# Substitutions in a minibinder against a bacterial ACT domain-containing protein

The target was a bacterial ACT domain-containing protein, or possibly one domain of it: MVEAPRQGGGLKVSILKQYSVFMANRPGSLAKLTALFGDANVNIVGIASEVRDDSGLVRIAVEGDGDTSGILSRAGFASVESRLLSVEAEDTPGSLAEISKRLGDGGINITTVYGTSLSTQVSRILVAVENADDAYKLLAAGE

The starting design was an 83-residue minibinder: EDEIRRVFRRLARRFGLRVEVEEENDDDGDDPTLTFRAEAKDPLTEEDAEAIARFLKRHLDYPFSIRQIDPNSLEITVIIPAR

Here is the predicted structure of the unmutated complex.
């Protein structure tokens, strides 16, 4: 049995910024974008991409209060800034299903889910929802 | 600047938004900017915001950024580079 970090009987939850970045579907486009963030010391917490024939969408979760929108805009990228939940949970097969069920039972719609590993025992699940404040309260309270 | 406003009037009609100029910034040291507030009657989903961004990318020849400031409102800043 592995004990993941827990907080107040709920999940460890925070609210981050997500940037939906639109770019050409060409070799090197993602590398250019990630190099831009590296040069600006922007901490990328998670990244997910959707590629279509002639365009792409990259979702990037970041930490901090930096001017990421300004950085993206000055580099010529079109982007949408929105809010995203970061949920730290046990790195087990059922963790995402539990989070999804709790949000659904509370009437909260999930639009995007992606994740990353924090350690061998803990994963970070990134969840875009329509009402981040309600979702935060629901998950942090253990209900 | 007239071109930008025409694109935003089309945006408003296409997506059922109320769009107003919120700020015009023409500081000497920075590129000029023009900021619009776009408000919807119903809450905007992430898909709605993405469709709006794609419309602007297609029709607007200037760099821009979008920030969702509340469920019904977007703040759209257009950067007007000096040539």
């Amino acid at each position: 049995m592995v004990e993941a970090p827990r907080q107040g009987g709920g999940l460890k939850v925070s609210i981050l910024k997500q940037y939906s970045v639109f770019m050409a579907n060409r070799p090197g486009s993602l590398a250019k974008l990630t190099a831009l963030f590296g040069d600006a010391n922007v901490n990328i917490v998670g990244i997910a991409s959707e590629v279509r024939d002639d365009s792409g969408l990259v979702r990037i979760a970041v930490e901090g209060d930096g001017d990421t929108s300004g950085i993206l805009s000055r580099a010529g990228f079109a982007s949408v800034e929105s809010r995203l939940l970061s949920v730290e949970a046990e790195d087990t097969p059922g963790s995402l299903a539990e989070i999804s069920k709790r949000l659904g039972d509370g009437g909260i719609n999930i639009t995007t889910v992606y994740g990353t590993s924090l350690s061998t025992q803990v994963s970070r699940i990134l969840v875009a929802v329509e009402n981040a404040d309600d979702a935060y309260k629901l998950l942090a309270a253990g209900e | 600047e007239d071109e930008i406003r025409r694109v935003f009037r089309r945006l408003a009609r296409r997506f059922g938004l109320r769009v107003e100029v919120e700020e015009e910034n023409d500081d000497d040291g920075d590129d000029p900017t023009l900021t619009f507030r776009a408000e919807a009657k119903d809450p905007l989903t992430e898909e709605d915001a993405e469709a709006i961004a794609r419309f602007l990318k297609r029709h607007l020849d200037y760099p821009f950024s979008i920030r969702q400031i509340d469920p019904n409102s977007l703040e759209i800043t257009v950067i007007i580079p000096a040539r």

All structures and binding outcomes described here were predicted by computation, and none was measured in an experiment.

Trial 1. R67K changed an arginine on the binder's third strand that lay against target E81. The modelled interaction got stronger, and this design became the running best. The lysine rested on the same glutamate and kept the positive charge that suits an acidic neighbour, so the contacts did not explain the gain.

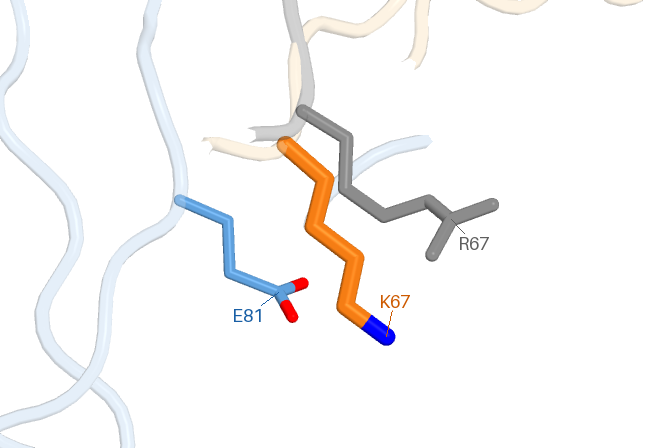
R67K beside target E81, with the old side chain in gray, the new one in orange and the target in blue. Each close-up shows one of several predicted models, with close polar atoms joined by dashes; the text follows the consensus of the predictions, so the two can differ.

Trial 2. E50L replaced a glutamate on the binder's second helix that touched target F22 and formed a salt bridge with target R52. The variant ranked about the same and was not kept. Leucine lay against target F22 and L57, and binder R54 also settled onto F22. The added nonpolar contact may have made up for the lost charge pair.

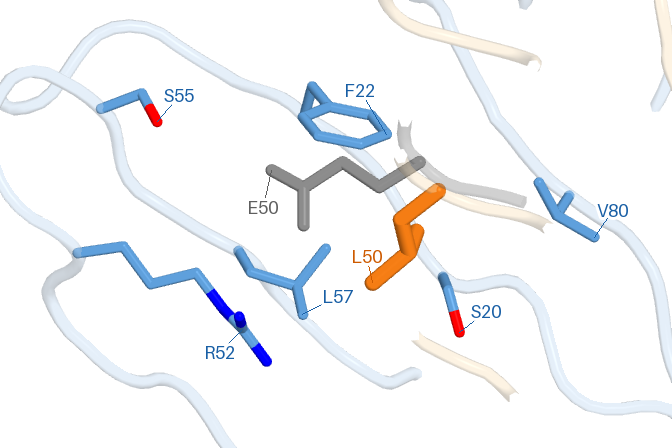
E50L among target S20, F22, R52, S55, L57 and V80.

Trial 3. G29Y put a tyrosine in a binder loop, where the glycine had no lasting contact with the target. Predicted binding was essentially unchanged, and the glycine stayed. The ring found no steady partner either, probably because the position lay too far from the interface.

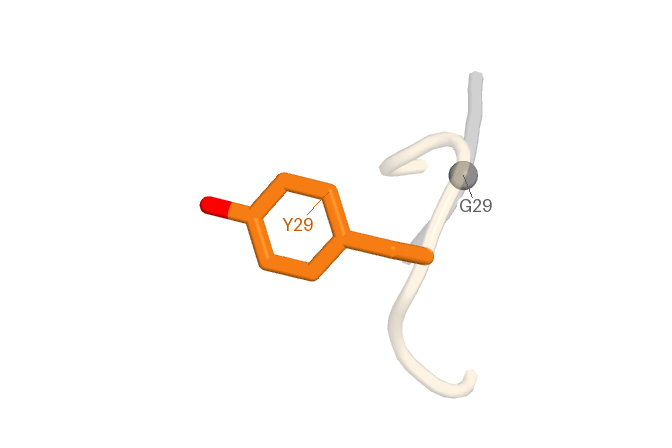
G29Y, with no target residue near enough to be drawn.

Trial 4. E50Q/F64L/K67Q/I79Y altered the second helix and the third and fourth strands together. Binder E50 had engaged target F22 and R52, the backbone of binder F64 had hydrogen-bonded to target S73, binder K67 had leaned on target E81, and binder I79 had grazed target G70 and R74. The combination ranked level with the running best and was set aside. Q50 hydrogen-bonded to target S20 while still touching F22, L64 met target A78 and paired its backbone with target S79, Q67 stayed on E81, and Y79 lay against S73. Binder E46 gained a hydrogen bond to target S82, and binder R54 and K57 reached F22. However, binder S65 left target S69, and binder Q68 lost its backbone bond to E81. Gains and losses may have cancelled, but the individual effects could not be separated.

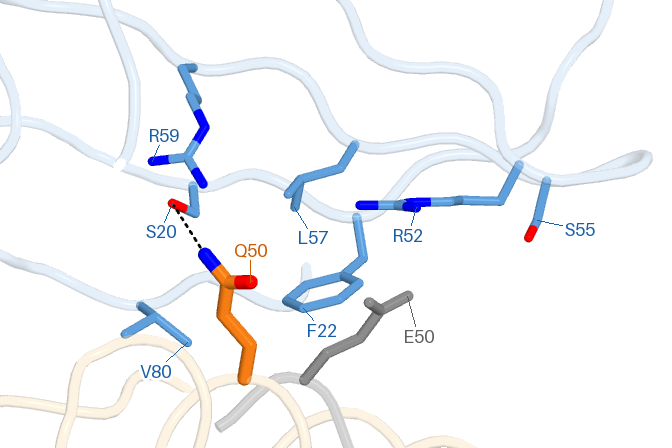
E50Q with target S20, F22, R52, S55, L57, R59 and V80.

Trial 5. A49G removed a methyl group on the second helix that just brushed target V80. The substitution was predicted to be tolerated, without displacing the running best. Glycine made only glancing contact with target F22 and V80, suggesting that the methyl had contributed little at this stage.

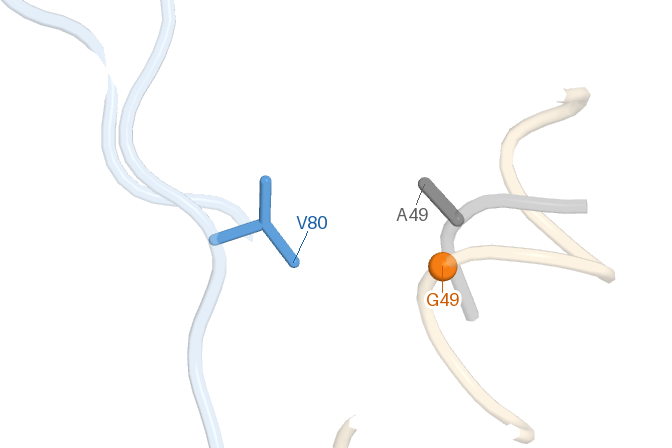
A49G next to target V80.

Trial 6. Q68E introduced a negative charge on the third strand, where the glutamine shared a backbone hydrogen bond with target E81. The ranking hardly moved, and Q68 was retained. Glutamate preserved that bond and also touched target S82. A bond between backbones needs no particular side chain, which probably accounted for the tolerance.

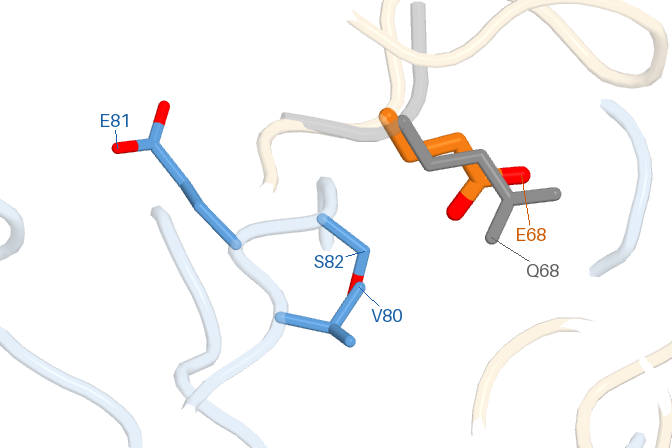
Q68E alongside target V80, E81 and S82.

Trial 7. K57V exchanged a second-helix lysine, hydrogen-bonded to the backbone of target G76, for a short, branched hydrophobic residue. The result was a better predicted binder and became the running best. Valine sat against target F22, binder E46 gained packing and a hydrogen bond with target S82, and binder E50 traded its F22 contact for a hydrogen bond to target S20. Binder F64 lost its bond to target S73, and binder S65 its contact with target S69. A compact nonpolar group on the aromatic ring was plausibly worth more than a flexible lysine's hydrogen bond, although the wider rearrangement may also have helped.

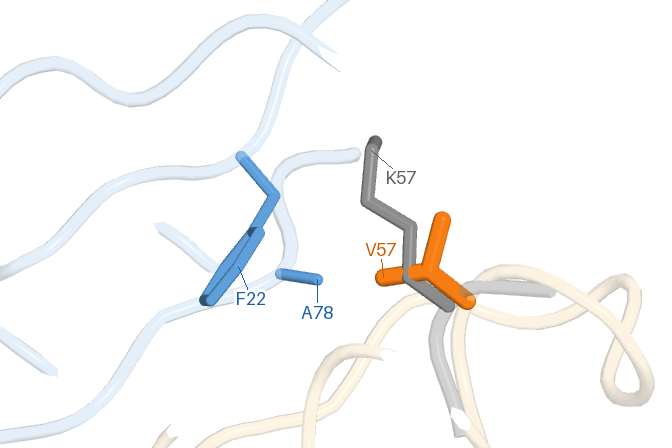
K57V near target F22 and A78, with the old binder laid onto the new pose.

Trial 8. P63Y/F64M/K67N/I79L changed a loop proline and three strand residues. Binder P63 had rested on target S73 and G76, while binder F64 had touched target A78 and paired its backbone with target S79. Binder K67 and I79 had contacted target E81 and S73, respectively. This variant ranked far worse and was discarded. It could not be placed reliably on the target, so there were no new contacts to interpret. Losing the rigid proline just before the pairing strand, or the aromatic ring within it, might have disturbed the fit, but no single substitution could be blamed.

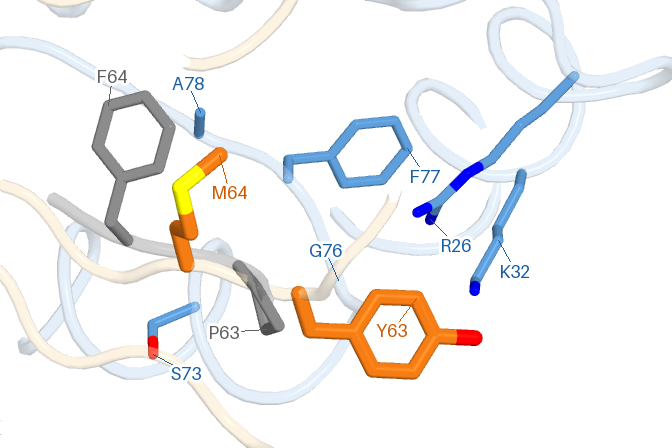
P63Y and F64M with target R26, K32, S73, G76, F77 and A78.

Trial 9. I69E placed an acid on the third strand, replacing an isoleucine that did not consistently reach the target. The modelled interaction was about as strong as before, so the running best stood. The glutamate also stayed clear of the target, which likely explained why so different a side chain mattered so little.

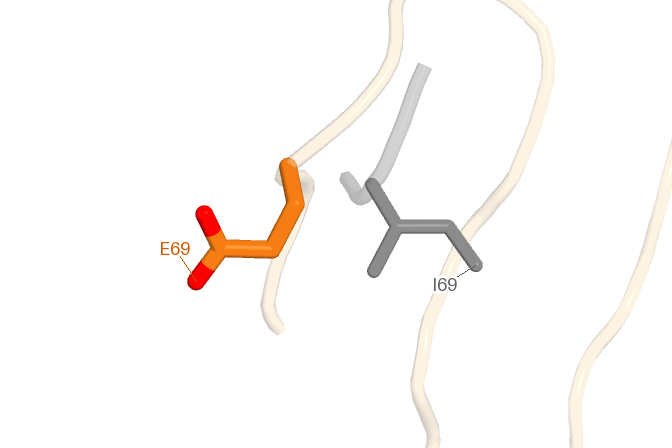
I69E, with no target residue within drawing distance.

Trial 10. F64A removed the third-strand ring that lay on target A78, at a position whose backbone bonded to target S79. It was predicted to be severely damaging, and F64 was kept. Alanine held the backbone bond but no longer reached A78. Binder V57 also came off target F22 and binder E46 stopped packing against target S82, although binder E50 regained F22. Backbone pairing alone was apparently insufficient, and a bulky side chain here seemed to help seat the helix as well. That reading fitted the tolerance of leucine, which still touched A78, within the trial 4 combination.

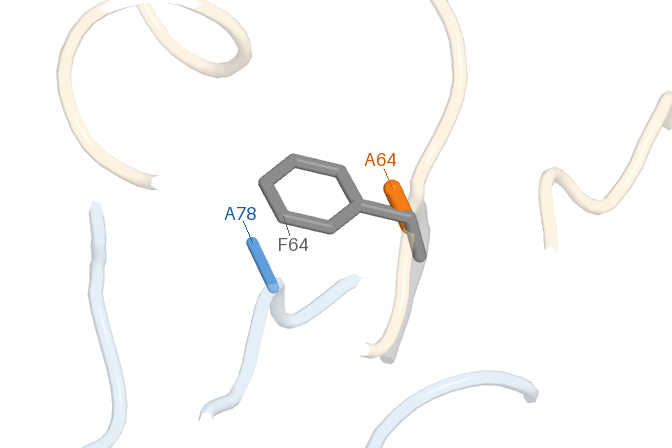
F64A opposite target A78.

Trial 11. G29Y was tried again, now in the design carrying V57, where the loop glycine still lay away from the interface. It ranked on a par with the running best and was not adopted. As before, the tyrosine formed no persistent contact with the target.

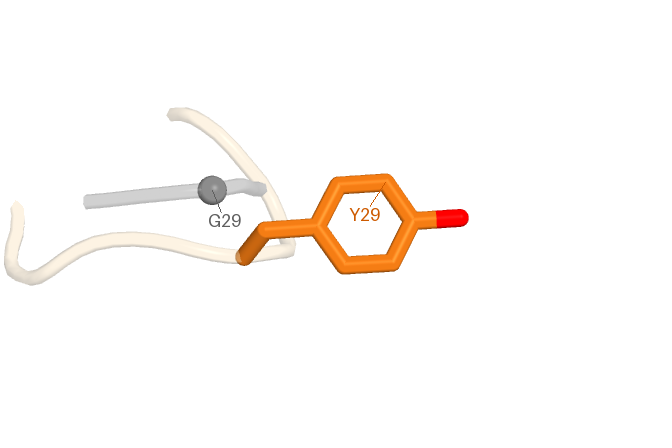
G29Y, without any target residue close enough to show.

Trial 12. R58E reversed the charge of a second-helix arginine that had no stable partner on the target. The reversal was predicted to be tolerated but was not carried forward. Glutamate found no partner either. Although adjacent to binder V57, this side chain presumably pointed away from the contact patch because of the turn of the helix.

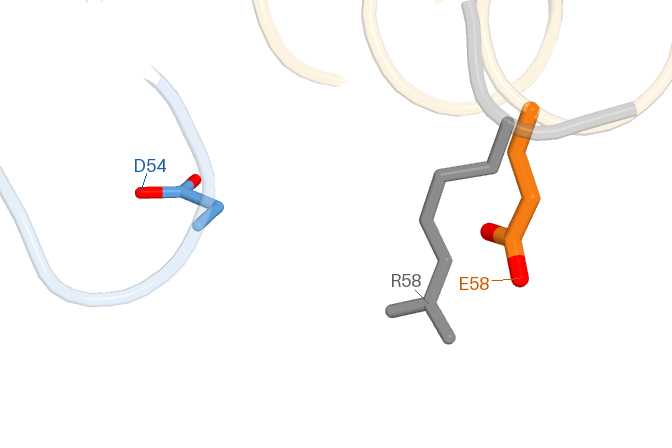
R58E with target D54.

Trial 13. D2P/T35V/E46L/A53M combined substitutions in the first helix, second strand and second helix. Binder D2 and T35 had made no regular target contact. Binder E46 had hydrogen-bonded to target Q18 and S82, lain against S82 and formed a salt bridge with target R59, while binder A53 had touched target F22. Together the changes were predicted to be advantageous, and all four entered the running best. P2 and V35 remained outside the interface, L46 leaned on R59, and M53 stretched across target F22, A78, S79 and V80. Binder E50 now packed against target S20 and L57, and binder S65 returned to target S69. Meanwhile, binder P63 left target G76, and binder F64 lost its backbone bond to S79. Methionine covering a largely nonpolar patch beyond alanine's reach was an attractive explanation, but no variant separated it from its companions.

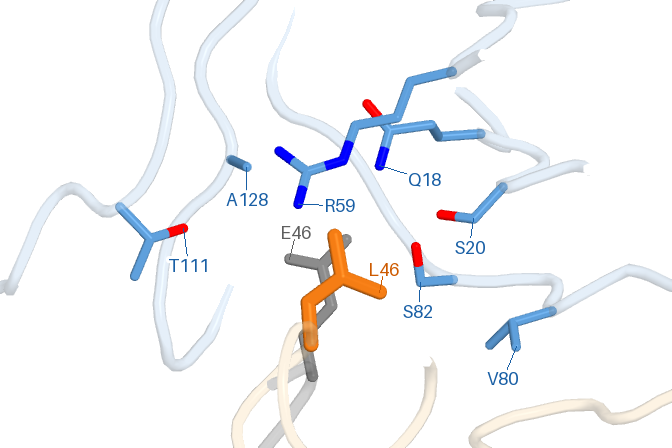
E46L among target Q18, S20, R59, V80, S82, T111 and A128.

Trial 14. E50K reversed the charge of the helix glutamate, which by now touched target S20 and L57, hydrogen-bonded to S20 and formed a salt bridge with target R59. The variant was a far poorer predicted binder and was dropped. No dependable bound arrangement emerged. Since neutral leucine and glutamine had been accepted in an earlier background, the latter in a combination, repulsion from target R52 and R59 seemed a likelier cause than loss of the acid alone.

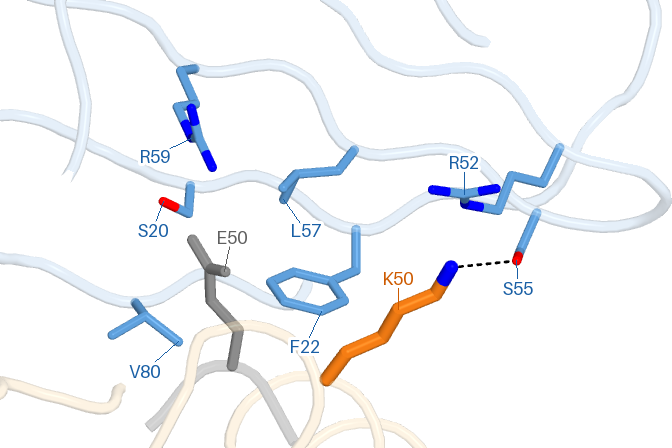
E50K with target S20, F22, R52, S55, L57, R59 and V80.

Trial 15. P71E replaced a binder loop proline that skimmed target N131. The modelled interaction got neither stronger nor weaker, and the proline remained. Glutamate only grazed target E130 and N131, probably too lightly to matter.

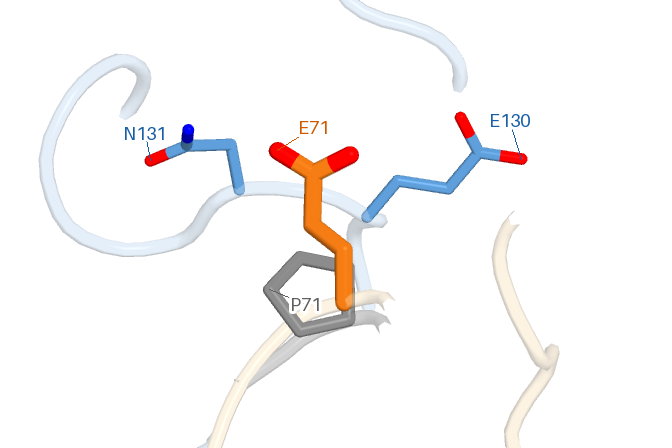
P71E near target E130 and N131.

Trial 16. G29Y came up again, this time in the design carrying L46 and M53, with the glycine still making no sustained target contact. The ranking was much the same, and the substitution was left out. The remodelled interface had evidently given the tyrosine nothing new to hold.

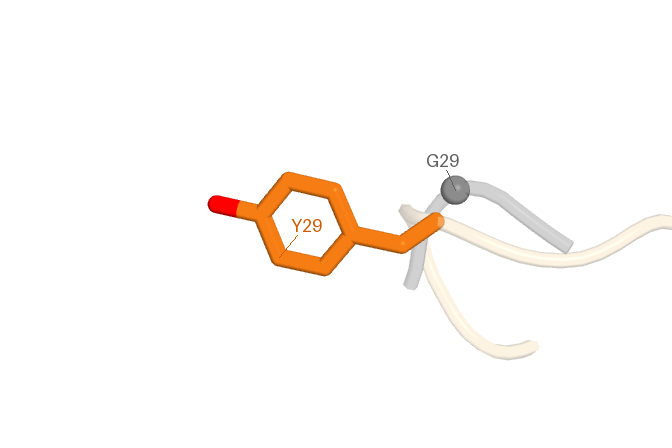
G29Y, with the target too distant for any residue to be drawn.

Trial 17. I4V shortened a first-helix isoleucine that did not engage the target. It was predicted to be tolerated and left the running best unchanged. Valine also lay outside the interface, and such a conservative change presumably disturbed the fold little.

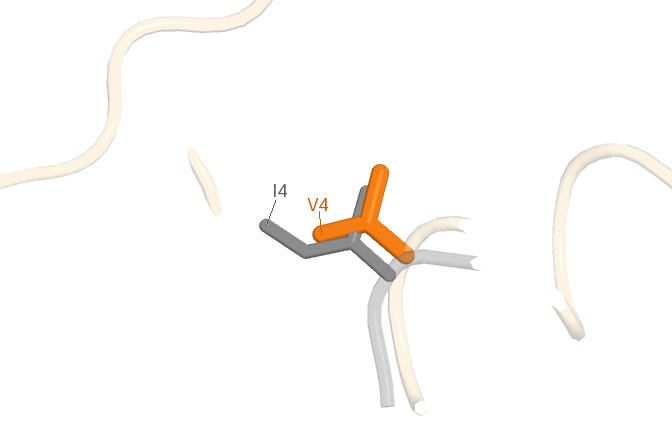
I4V, with no target residue in range to display.

Trial 18. Q68I put a branched hydrophobic residue in place of the third-strand glutamine whose backbone paired with target E81. It ranked about equally and was not taken up. Isoleucine kept the pairing and added contact with target V80. As with Q68E, the backbone appeared to matter more than the side chain.

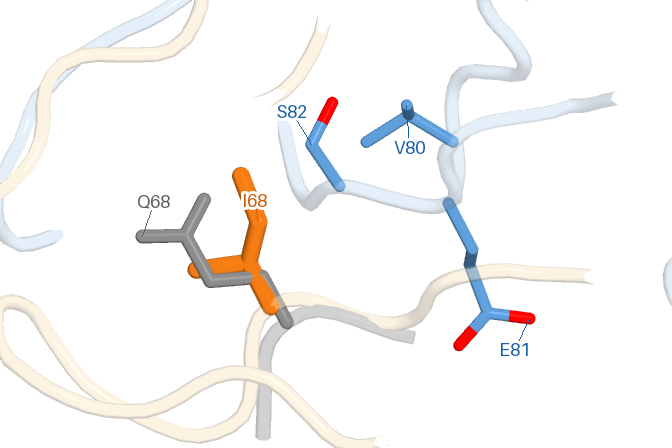
Q68I beside target V80, E81 and S82.

The best design overall came from trial 13 and carried D2P/T35V/E46L/A53M/K57V/R67K. It ranked far better than the start, and its interface was predicted with confidence. Its sequence was: EPEIRRVFRRLARRFGLRVEVEEENDDDGDDPTLVFRAEAKDPLTLEDAEAIMRFLVRHLDYPFSIKQIDPNSLEITVIIPAR

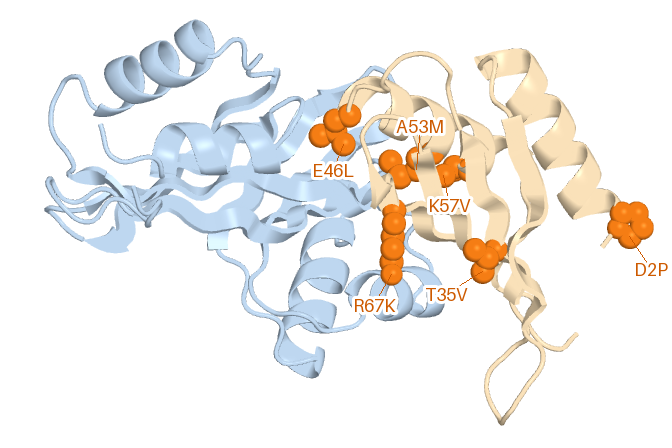
The whole final complex, with the target in pale blue, the binder in pale orange and side chains that differ from the start as orange spheres.

Against this target, the predictions favored a binder that paired a strand with target residues S79 to E81 and laid a helix over the nonpolar surface around target F22, A78 and V80. Binder I66 and Q68 supplied the backbone pairing, and position 68 accepted acidic or hydrophobic side chains. Binder position 64 needed hydrophobic bulk against target A78, and at position 67 lysine ranked above arginine beside target E81.

On the binder helix, the predictions favored valine over lysine at 57, against target F22. Methionine at 53 and leucine at 46 were supported only as part of a group. Binder position 50, near target S20, R52 and R59, suited glutamate and had earlier tolerated neutral residues. The changes to avoid were a positive charge at binder position 50, a small side chain at 64, and the combination P63Y/F64M/K67N/I79L. Single substitutions away from the interface offered no predicted gain.